# Tuning a minibinder against holo-[acyl-carrier-protein] synthase

The target, from Anoxynatronum: MIIAIGVDIVEISRIQRAMEKSPRFLERILRSSEIKRLMDKGLPVSSAAGYFAAKEAVSKVLGTGIGKIAWHEIEICHDDAGAPGVTLFGSARQIADRKGIDQILVSISHDRCSAIATALGQKMDTRG

The starting 88-residue minibinder: DDDDDDDDDDELAMLFLSLMTYIFILLRRGGIPPDPDEADRLGKALGKPFKKEFERLLKKYSKEEIEENAEEFAEEFLRKRGYKVVPR

Folding the sequences together gives this model.
Amino acid sequence: MIIAIGVDIVEISRIQRAMEKSPRFLERILRSSEIKRLMDKGLPVSSAAGYFAAKEAVSKVLGTGIGKIAWHEIEICHDDAGAPGVTLFGSARQIADRKGIDQILVSISHDRCSAIATALGQKMDTRG
Amino acid sequence: DDDDDDDDDDELAMLFLSLMTYIFILLRRGGIPPDPDEADRLGKALGKPFKKEFERLLKKYSKEEIEENAEEFAEEFLRKRGYKVVPR
Repeated sequence: MIIAIGVDIVEISRIQRAMEKSPRFLERILRSSEIKRLMDKGLPVSSAAGYFAAKEAVSKVLGTGIGKIAWHEIEICHDDAGAPGVTLFGSARQIADRKGIDQILVSISHDRCSAIATALGQKMDTRG
Repeated sequence: DDDDDDDDDDELAMLFLSLMTYIFILLRRGGIPPDPDEADRLGKALGKPFKKEFERLLKKYSKEEIEENAEEFAEEFLRKRGYKVVPR
């Protein structure tokens, strides 16, 4: 059962400039596991932009935006097939619980210029 | 059994989300600004109507048919709501 939707779009060039001007930019946004995955792929800027857009979209599902929750409270995971998933920590997890959001799914895509993320909060209906 | 129900919900949710992503790709081709606040507002505004349309599609088509024709269904949804759509 779908409870909430969030969408974000970010220009890849904006992320590229932020990464070039601040070596700590990715550390501020991403968890070490996410950085390690990007580093294993040669640090593609489009993938970094995808993570950024995904976390923004998830924060919109939660209704908070970033600020009330921290960037690191959202982790974008990948299963064995490479499909992205979301793990929440701290305040973000508590907010999801209060909203009845049992699971958050995310879809990430990009074109030449932008990363697009759509996120979906679900309530698992267990009325048996 | 709860895992089976969750798996079905996950598959449907991912398909729905995939179609929502196609909706936003099509909106961008049609000249909709890439402003993040506008994108989120549109996503929230279209979410409920598209959930209803997605449920109707599931009554008429298999999951495979919807997946194979995802961009076409997204395009049709937008046209019905008065958006200019650049096909592809």

The site is mostly β-strand. It offers hydrophobic side chains (Ile2, Ile5, Val7, Ile9, Leu105, Ile116, Leu120), hydroxyls (Ser107, Thr118) and charges (Asp8, Lys60, Asp111), and the binder meets it with helices 1 and 2. All structures and effects here are computed predictions of the interface, not measurements.

## Mutant 1: R28P and D40N

When R28P and D40N enter the starting design, predicted binding declines sharply. No reliable pose emerges. Proline cannot reproduce Arg28's salt bridge to target Asp111 and may distort helix 1, while Asn40 removes a charge beside target Lys60. Either could contribute.

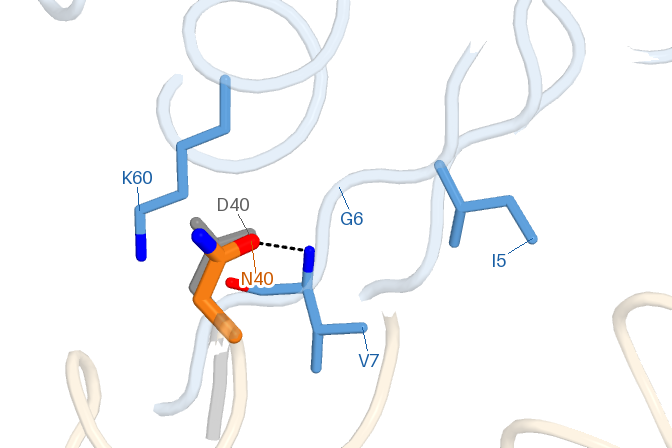
D40N near target Val7 and Lys60, with the old side chain gray, the new one orange and target residues blue. Here and below, any dashes link polar atoms that lie close in one sampled model; a bond that most other predictions lack is treated as absent in the text.

## Mutant 2: D9E and L17V

Introducing D9E and L17V leaves predicted affinity about unchanged. Glu9 only grazes the target. Val17 keeps Leu17's packing on target Ser107, Thr118 and Leu120 but gives up Leu105, Val106 and Ala119, so leucine's full reach seems dispensable. The starting design remains the current lead.

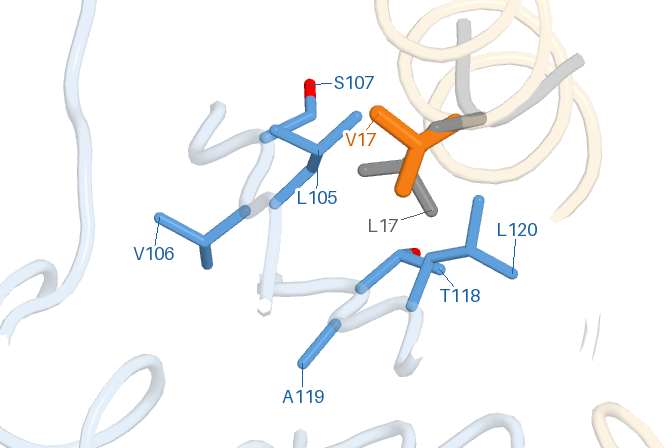
L17V beside target Leu105, Ser107, Thr118 and Leu120.

## Mutant 3: F16Y

Applied to the current lead, F16Y is essentially binding-neutral in the model. This helix 1 ring still rests on target Ile2 and Leu120, though it loses Ile5. The extra hydroxyl brings no evident benefit, and Phe16 stays.

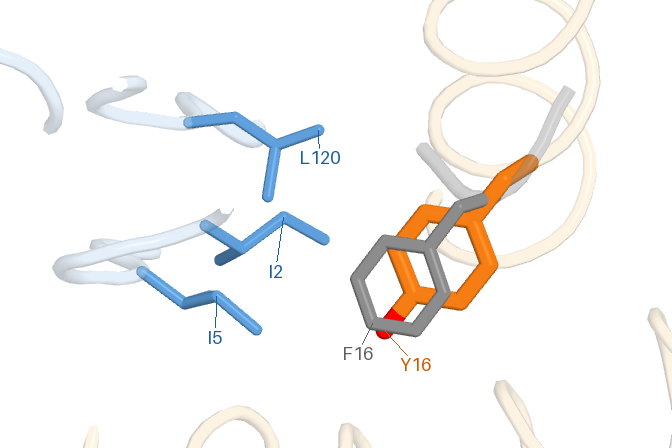
F16Y with target Ile2, Ile5 and Leu120.

## Mutant 4: L17H and T21N

Relative to the current lead, L17H and T21N make a much poorer predicted binder. Its placement is uncertain. Histidine may fit badly where Leu17 lies against the strands, and asparagine may miss Thr21's hydrogen bonds to target Ser107 and Thr118.

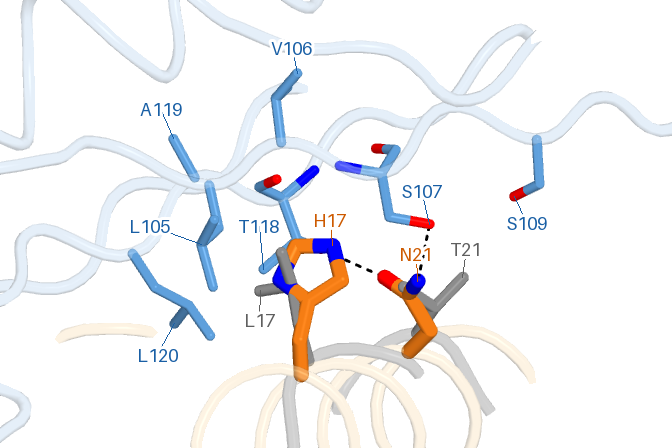
L17H and T21N facing target Leu105, Ser107 and Thr118.

## Mutant 5: M14I and F16V

When M14I and F16V go in, modelled binding falls steeply. The complex has no dependable pose. Met14 originally covers target Leu105, and Phe16 covers Ile2, Ile5 and Leu120. Shorter, β-branched side chains may both lose reach and weaken helix 1.

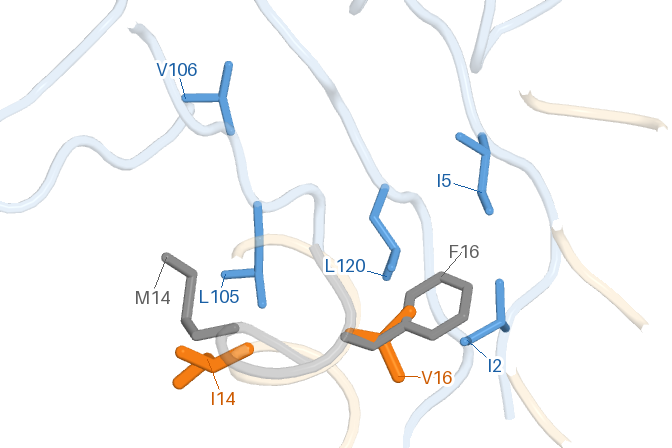
M14I and F16V near target Ile2, Ile5, Leu105 and Leu120.

## Mutant 6: F16V and P36F

Introducing F16V with P36F greatly decreases predicted affinity. Again the pose is unresolved. The recurrence of F16V suggests that the ring matters, but phenylalanine could also crowd the spot where Pro36, in helix 2, skims target Asp8 and Lys60.

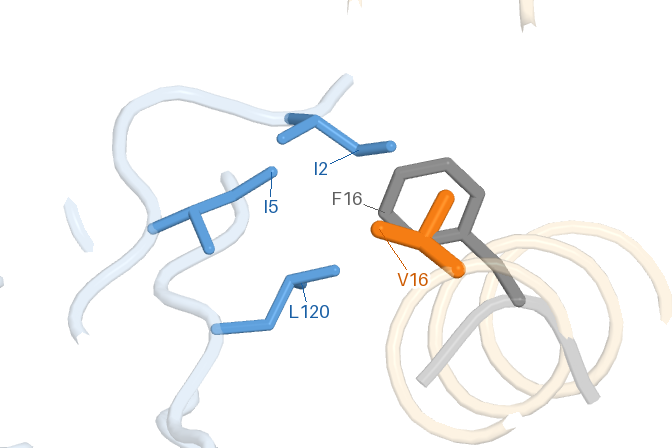
F16V beside target Ile2, Ile5 and Leu120.

## Mutant 7: P34Y and D40Y

Applied together, P34Y and D40Y disfavor predicted binding. Without a trustworthy pose, the cause is unclear. Large rings replace a loop proline close to target Ile9 and an aspartate that hydrogen-bonds to the target's Val7 backbone.

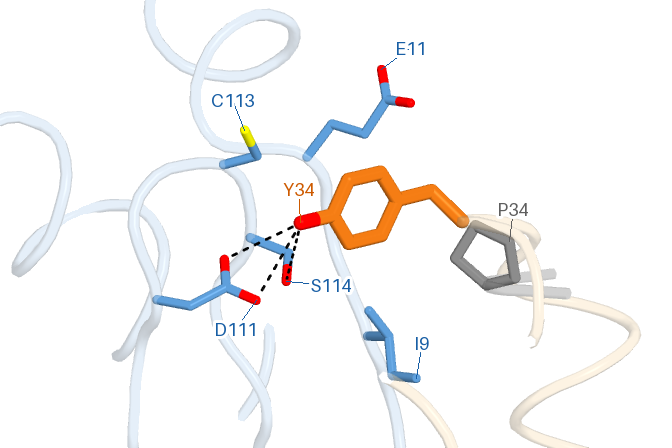
P34Y near target Ile9, Asp111 and Cys113.

## Mutant 8: F16A and P36E

Relative to the current lead, F16A and P36E give a poorer predicted binder. It cannot be placed with confidence. Alanine strips away the ring's hydrophobic surface, and Glu36 might be repelled by target Asp8 despite the nearby Lys60.

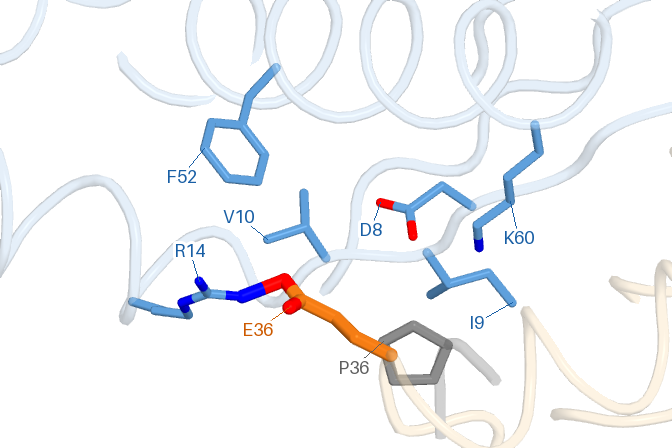
P36E with target Asp8, Ile9 and Lys60.

## Mutant 9: R28K

When R28K is introduced, predicted binding improves. Lys28 keeps the salt bridge to target Asp111 while shedding arginine's contacts with Ile9, Ser114 and Ile116. The binder's Leu17 also gains a backbone hydrogen bond to target Thr118, so the slimmer cation may let helix 1 settle better. This becomes the current lead.

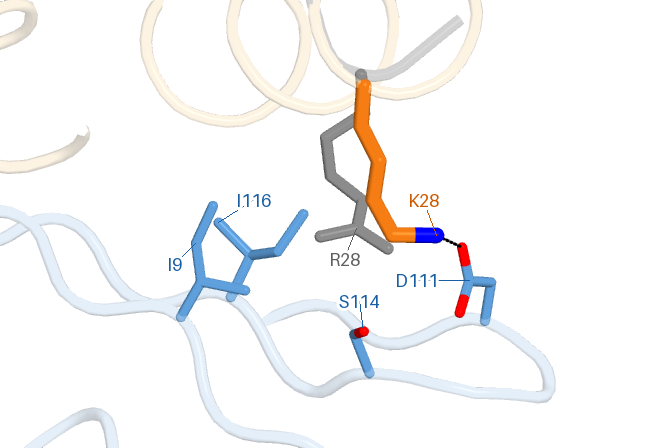
R28K among target Ile9, Asp111, Ser114 and Ile116.

## Mutant 10: P34L and P36S

Introducing P34L and P36S increases predicted affinity. Leu34 packs on target Ile9, as proline did. Ser36 retains a backbone hydrogen bond to target Lys60, and its hydroxyl adds bonds to Asp8 and Lys60, which may outweigh the bonds lost by binder Asp40 and Lys44. Both replacements carry forward, their separate effects unknown.

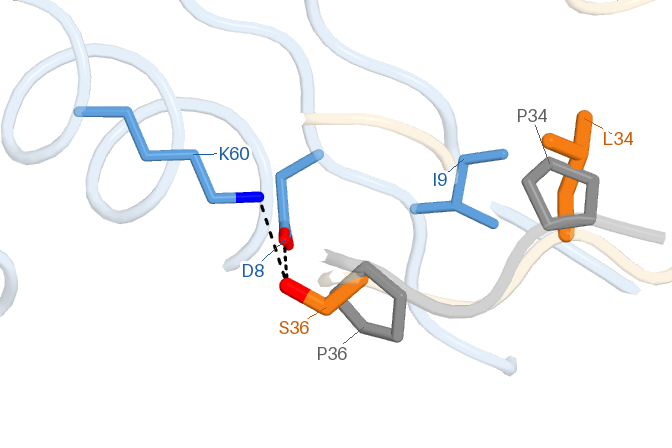
P34L and P36S beside target Asp8, Ile9 and Lys60.

## Mutant 11: D10N and D40W

Applied to the current lead, D10N and D40W disfavor modelled binding. Asn10 preserves the hydrogen bond to target Gln103. Trp40 still packs on target Lys60 and now reaches Gly63, but that added surface may not repay the loss of a complementary charge.

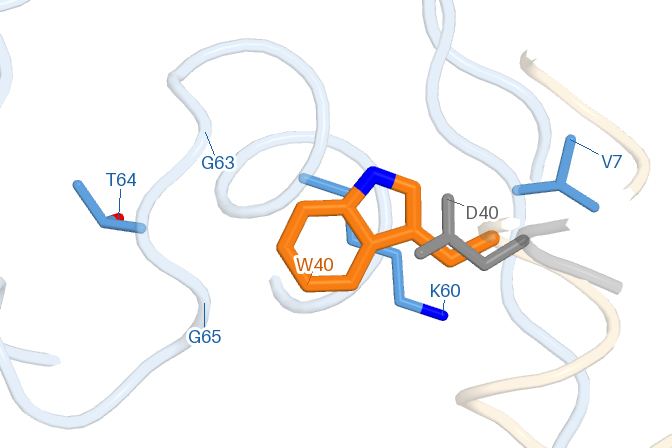
D40W near target Lys60 and Gly63.

## Mutant 12: T21A and D40N

Relative to the current lead, T21A and D40N make a weaker predicted binder. Ala21 loses threonine's hydrogen bonds to target Ser107 and Thr118 and only brushes Ile116. That is a plausible cause, although Asn40, still against target Lys60, also gives up a charge.

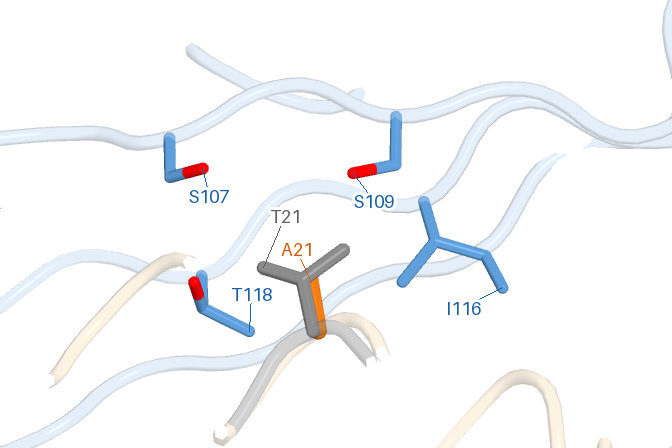
T21A facing target Ser107, Ile116 and Thr118.

## Mutant 13: D10T and A13N

When D10T and A13N enter helix 1, predicted binding improves. Thr10 trades a hydrogen bond to target Gln103 for one to Gln122 and packs on Leu105. Asn13 also bonds to Gln122, which alanine hardly reached. Binder Asp40 and Lys44 regain their bonds to the target backbone, and the pair joins the current lead.

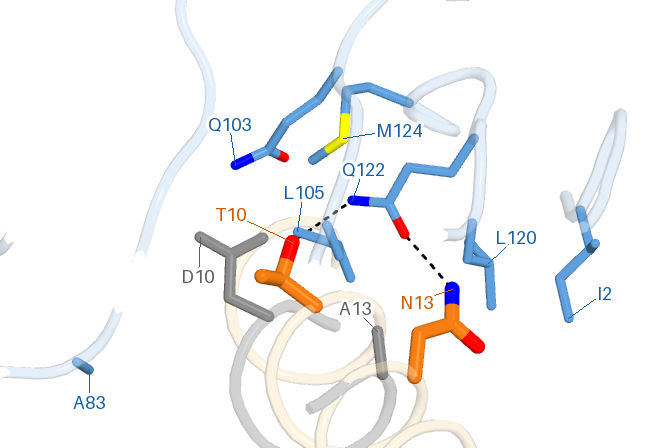
D10T and A13N near target Gln103, Leu105 and Gln122.

## Mutant 14: L17T

Introducing L17T increases computed affinity. Thr17 packs on target Val106, Ser107 and Thr118, releasing Leu105, Ala119 and Leu120. Binder Met14 now reaches target Ser107, and Met20 reaches target Ile5. Since similarly sized valine was neutral alongside D9E in an earlier background, threonine's polarity may help in this hydroxyl-rich patch. It is kept.

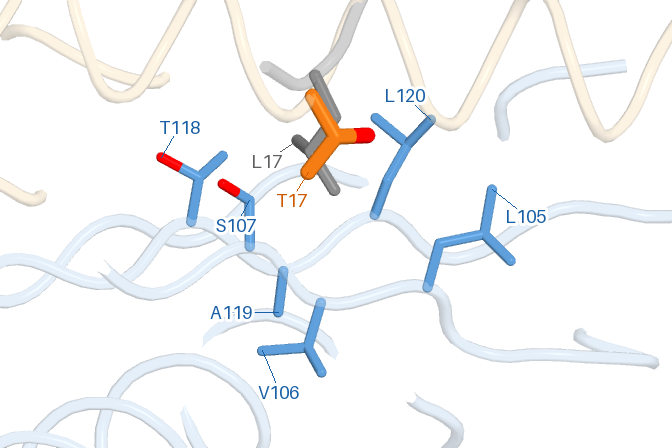
L17T against target Val106, Ser107 and Thr118.

## Mutant 15: K44I

Applied to the current lead, K44I is predicted to be roughly binding-neutral. In this comparison, lysine and isoleucine both make only glancing contact with target Ile5, so there seems little to gain or lose. Lys44 stays.

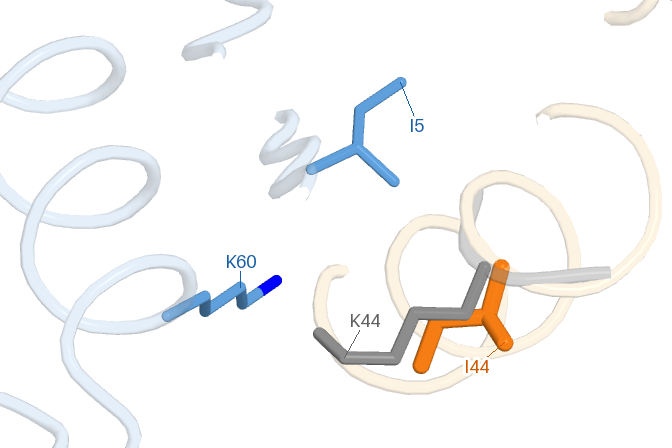
K44I near target Ile5 and Lys60.

## Mutant 16: A39V and K51N

Relative to the current lead, A39V and K51N yield a poorer predicted binder. In helix 2, Val39 adds target Ile9 to alanine's contacts with Val7 and Asp8, but binder Leu34 loses Ile9, perhaps through crowding. Asn51 also largely forfeits lysine's packing on target Ile2.

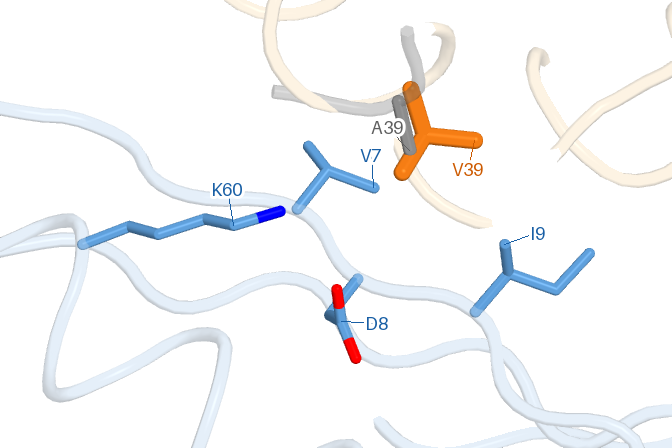
A39V beside target Val7, Asp8 and Ile9.

## Mutant 17: F24R

When F24R is introduced, predicted binding drops sharply. No credible pose remains. Phe24, in helix 1, packs on target Val7 and Ile116, and burying a charge against those hydrophobic side chains is probably costly.

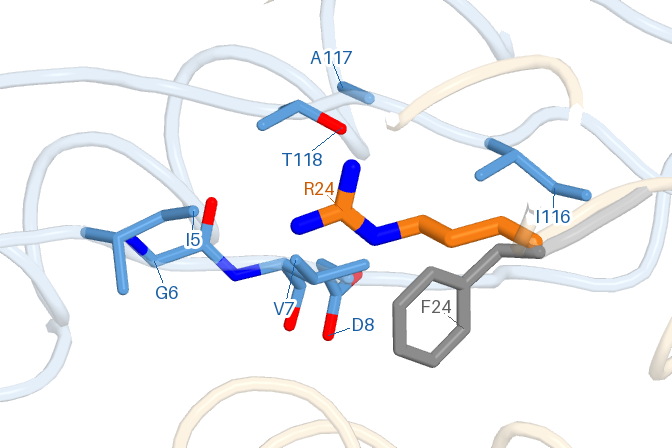
F24R laid onto the earlier design's pose, near target Val7 and Ile116.

## Mutant 18: D1S and F24I

Introducing D1S and F24I increases predicted affinity. Neither residue at position 1 holds a steady target contact. Ile24 keeps the packing on target Val7 and Ile116, while binder Asp40 recovers its bond to the Val7 backbone. The smaller hydrophobe may let helix 2 seat better, though it is not tested alone. Both replacements are kept.

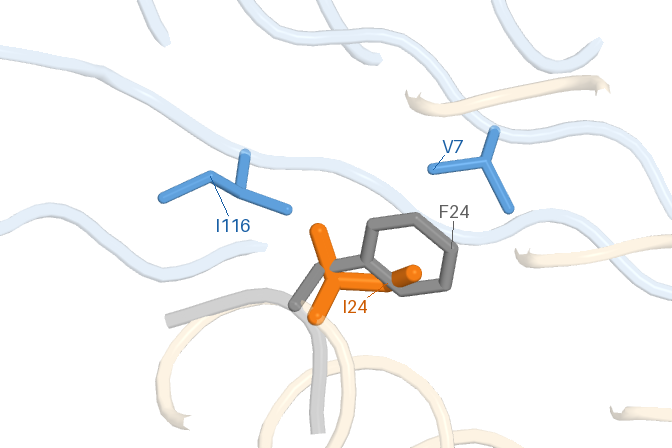
F24I against target Val7 and Ile116.

## Mutant 19: N13Q and K28R

Applied to the current lead, N13Q and K28R disfavor predicted binding. The longer Gln13 loses the hydrogen bond to target Gln122, as does binder Thr10. Arg28 keeps the salt bridge to target Asp111 and adds a bond to Ser114, yet lysine was preferred in mutant 9, so both replacements may contribute.

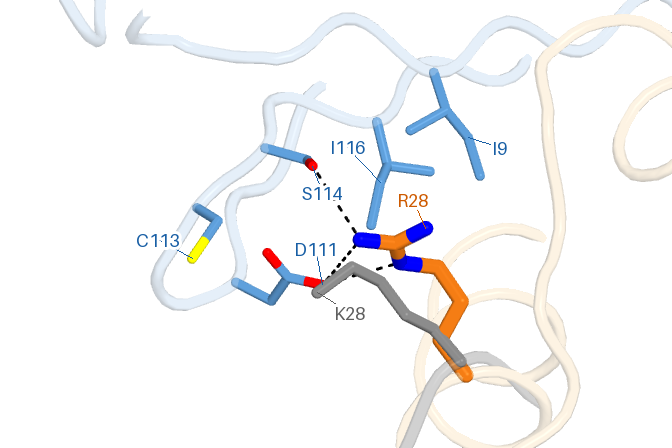
K28R with target Ile9, Asp111 and Ser114.

## What this target wants

The best design overall is mutant 18: SDDDDDDDDTELNMLFTSLMTYIIILLKRGGIPLDSDEADRLGKALGKPFKKEFERLLKKYSKEEIEENAEEFAEEFLRKRGYKVVPR

It carries D1S, D10T, A13N, L17T, F24I, R28K, P34L and P36S. Its modelled interface is confident, and it is predicted to bind far better than the starting design.

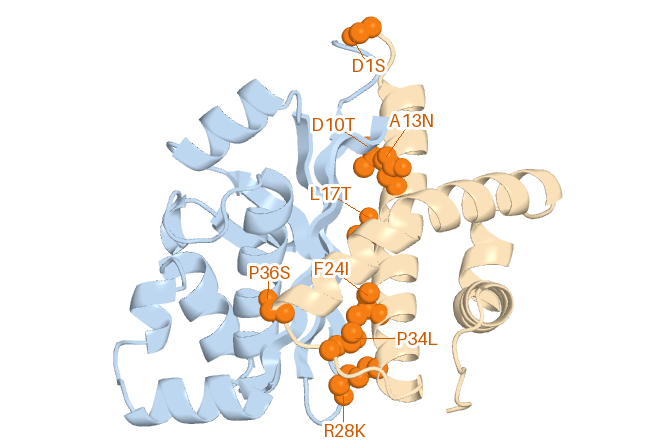
The final complex, with the target pale blue, the binder pale orange and side chains that differ from the start as orange spheres.

Along helix 1, the predictions favor compact polar residues opposite the target's polar groups: Thr10 and Asn13 for Gln122, and Thr17 and Thr21 for Ser107 and Thr118. Around them, they favor an aromatic ring at 16 for target Ile2 and Leu120, a hydrophobe at 24 for Val7 and Ile116, and lysine at 28 for Asp111. Binder Met14 covers target Leu105.

Further along, the favored design sets Leu34 and a small Ala39 against target Ile9, Ser36 by Asp8 and Lys60, and Asp40 by Lys60 and the Val7 backbone. Position 44 tolerates lysine or isoleucine.

The clearest thing to avoid is arginine at 24. The predictions also discourage shrinking Phe16, removing Thr21's hydroxyl or neutralizing Asp40, though each of those appears only alongside another replacement.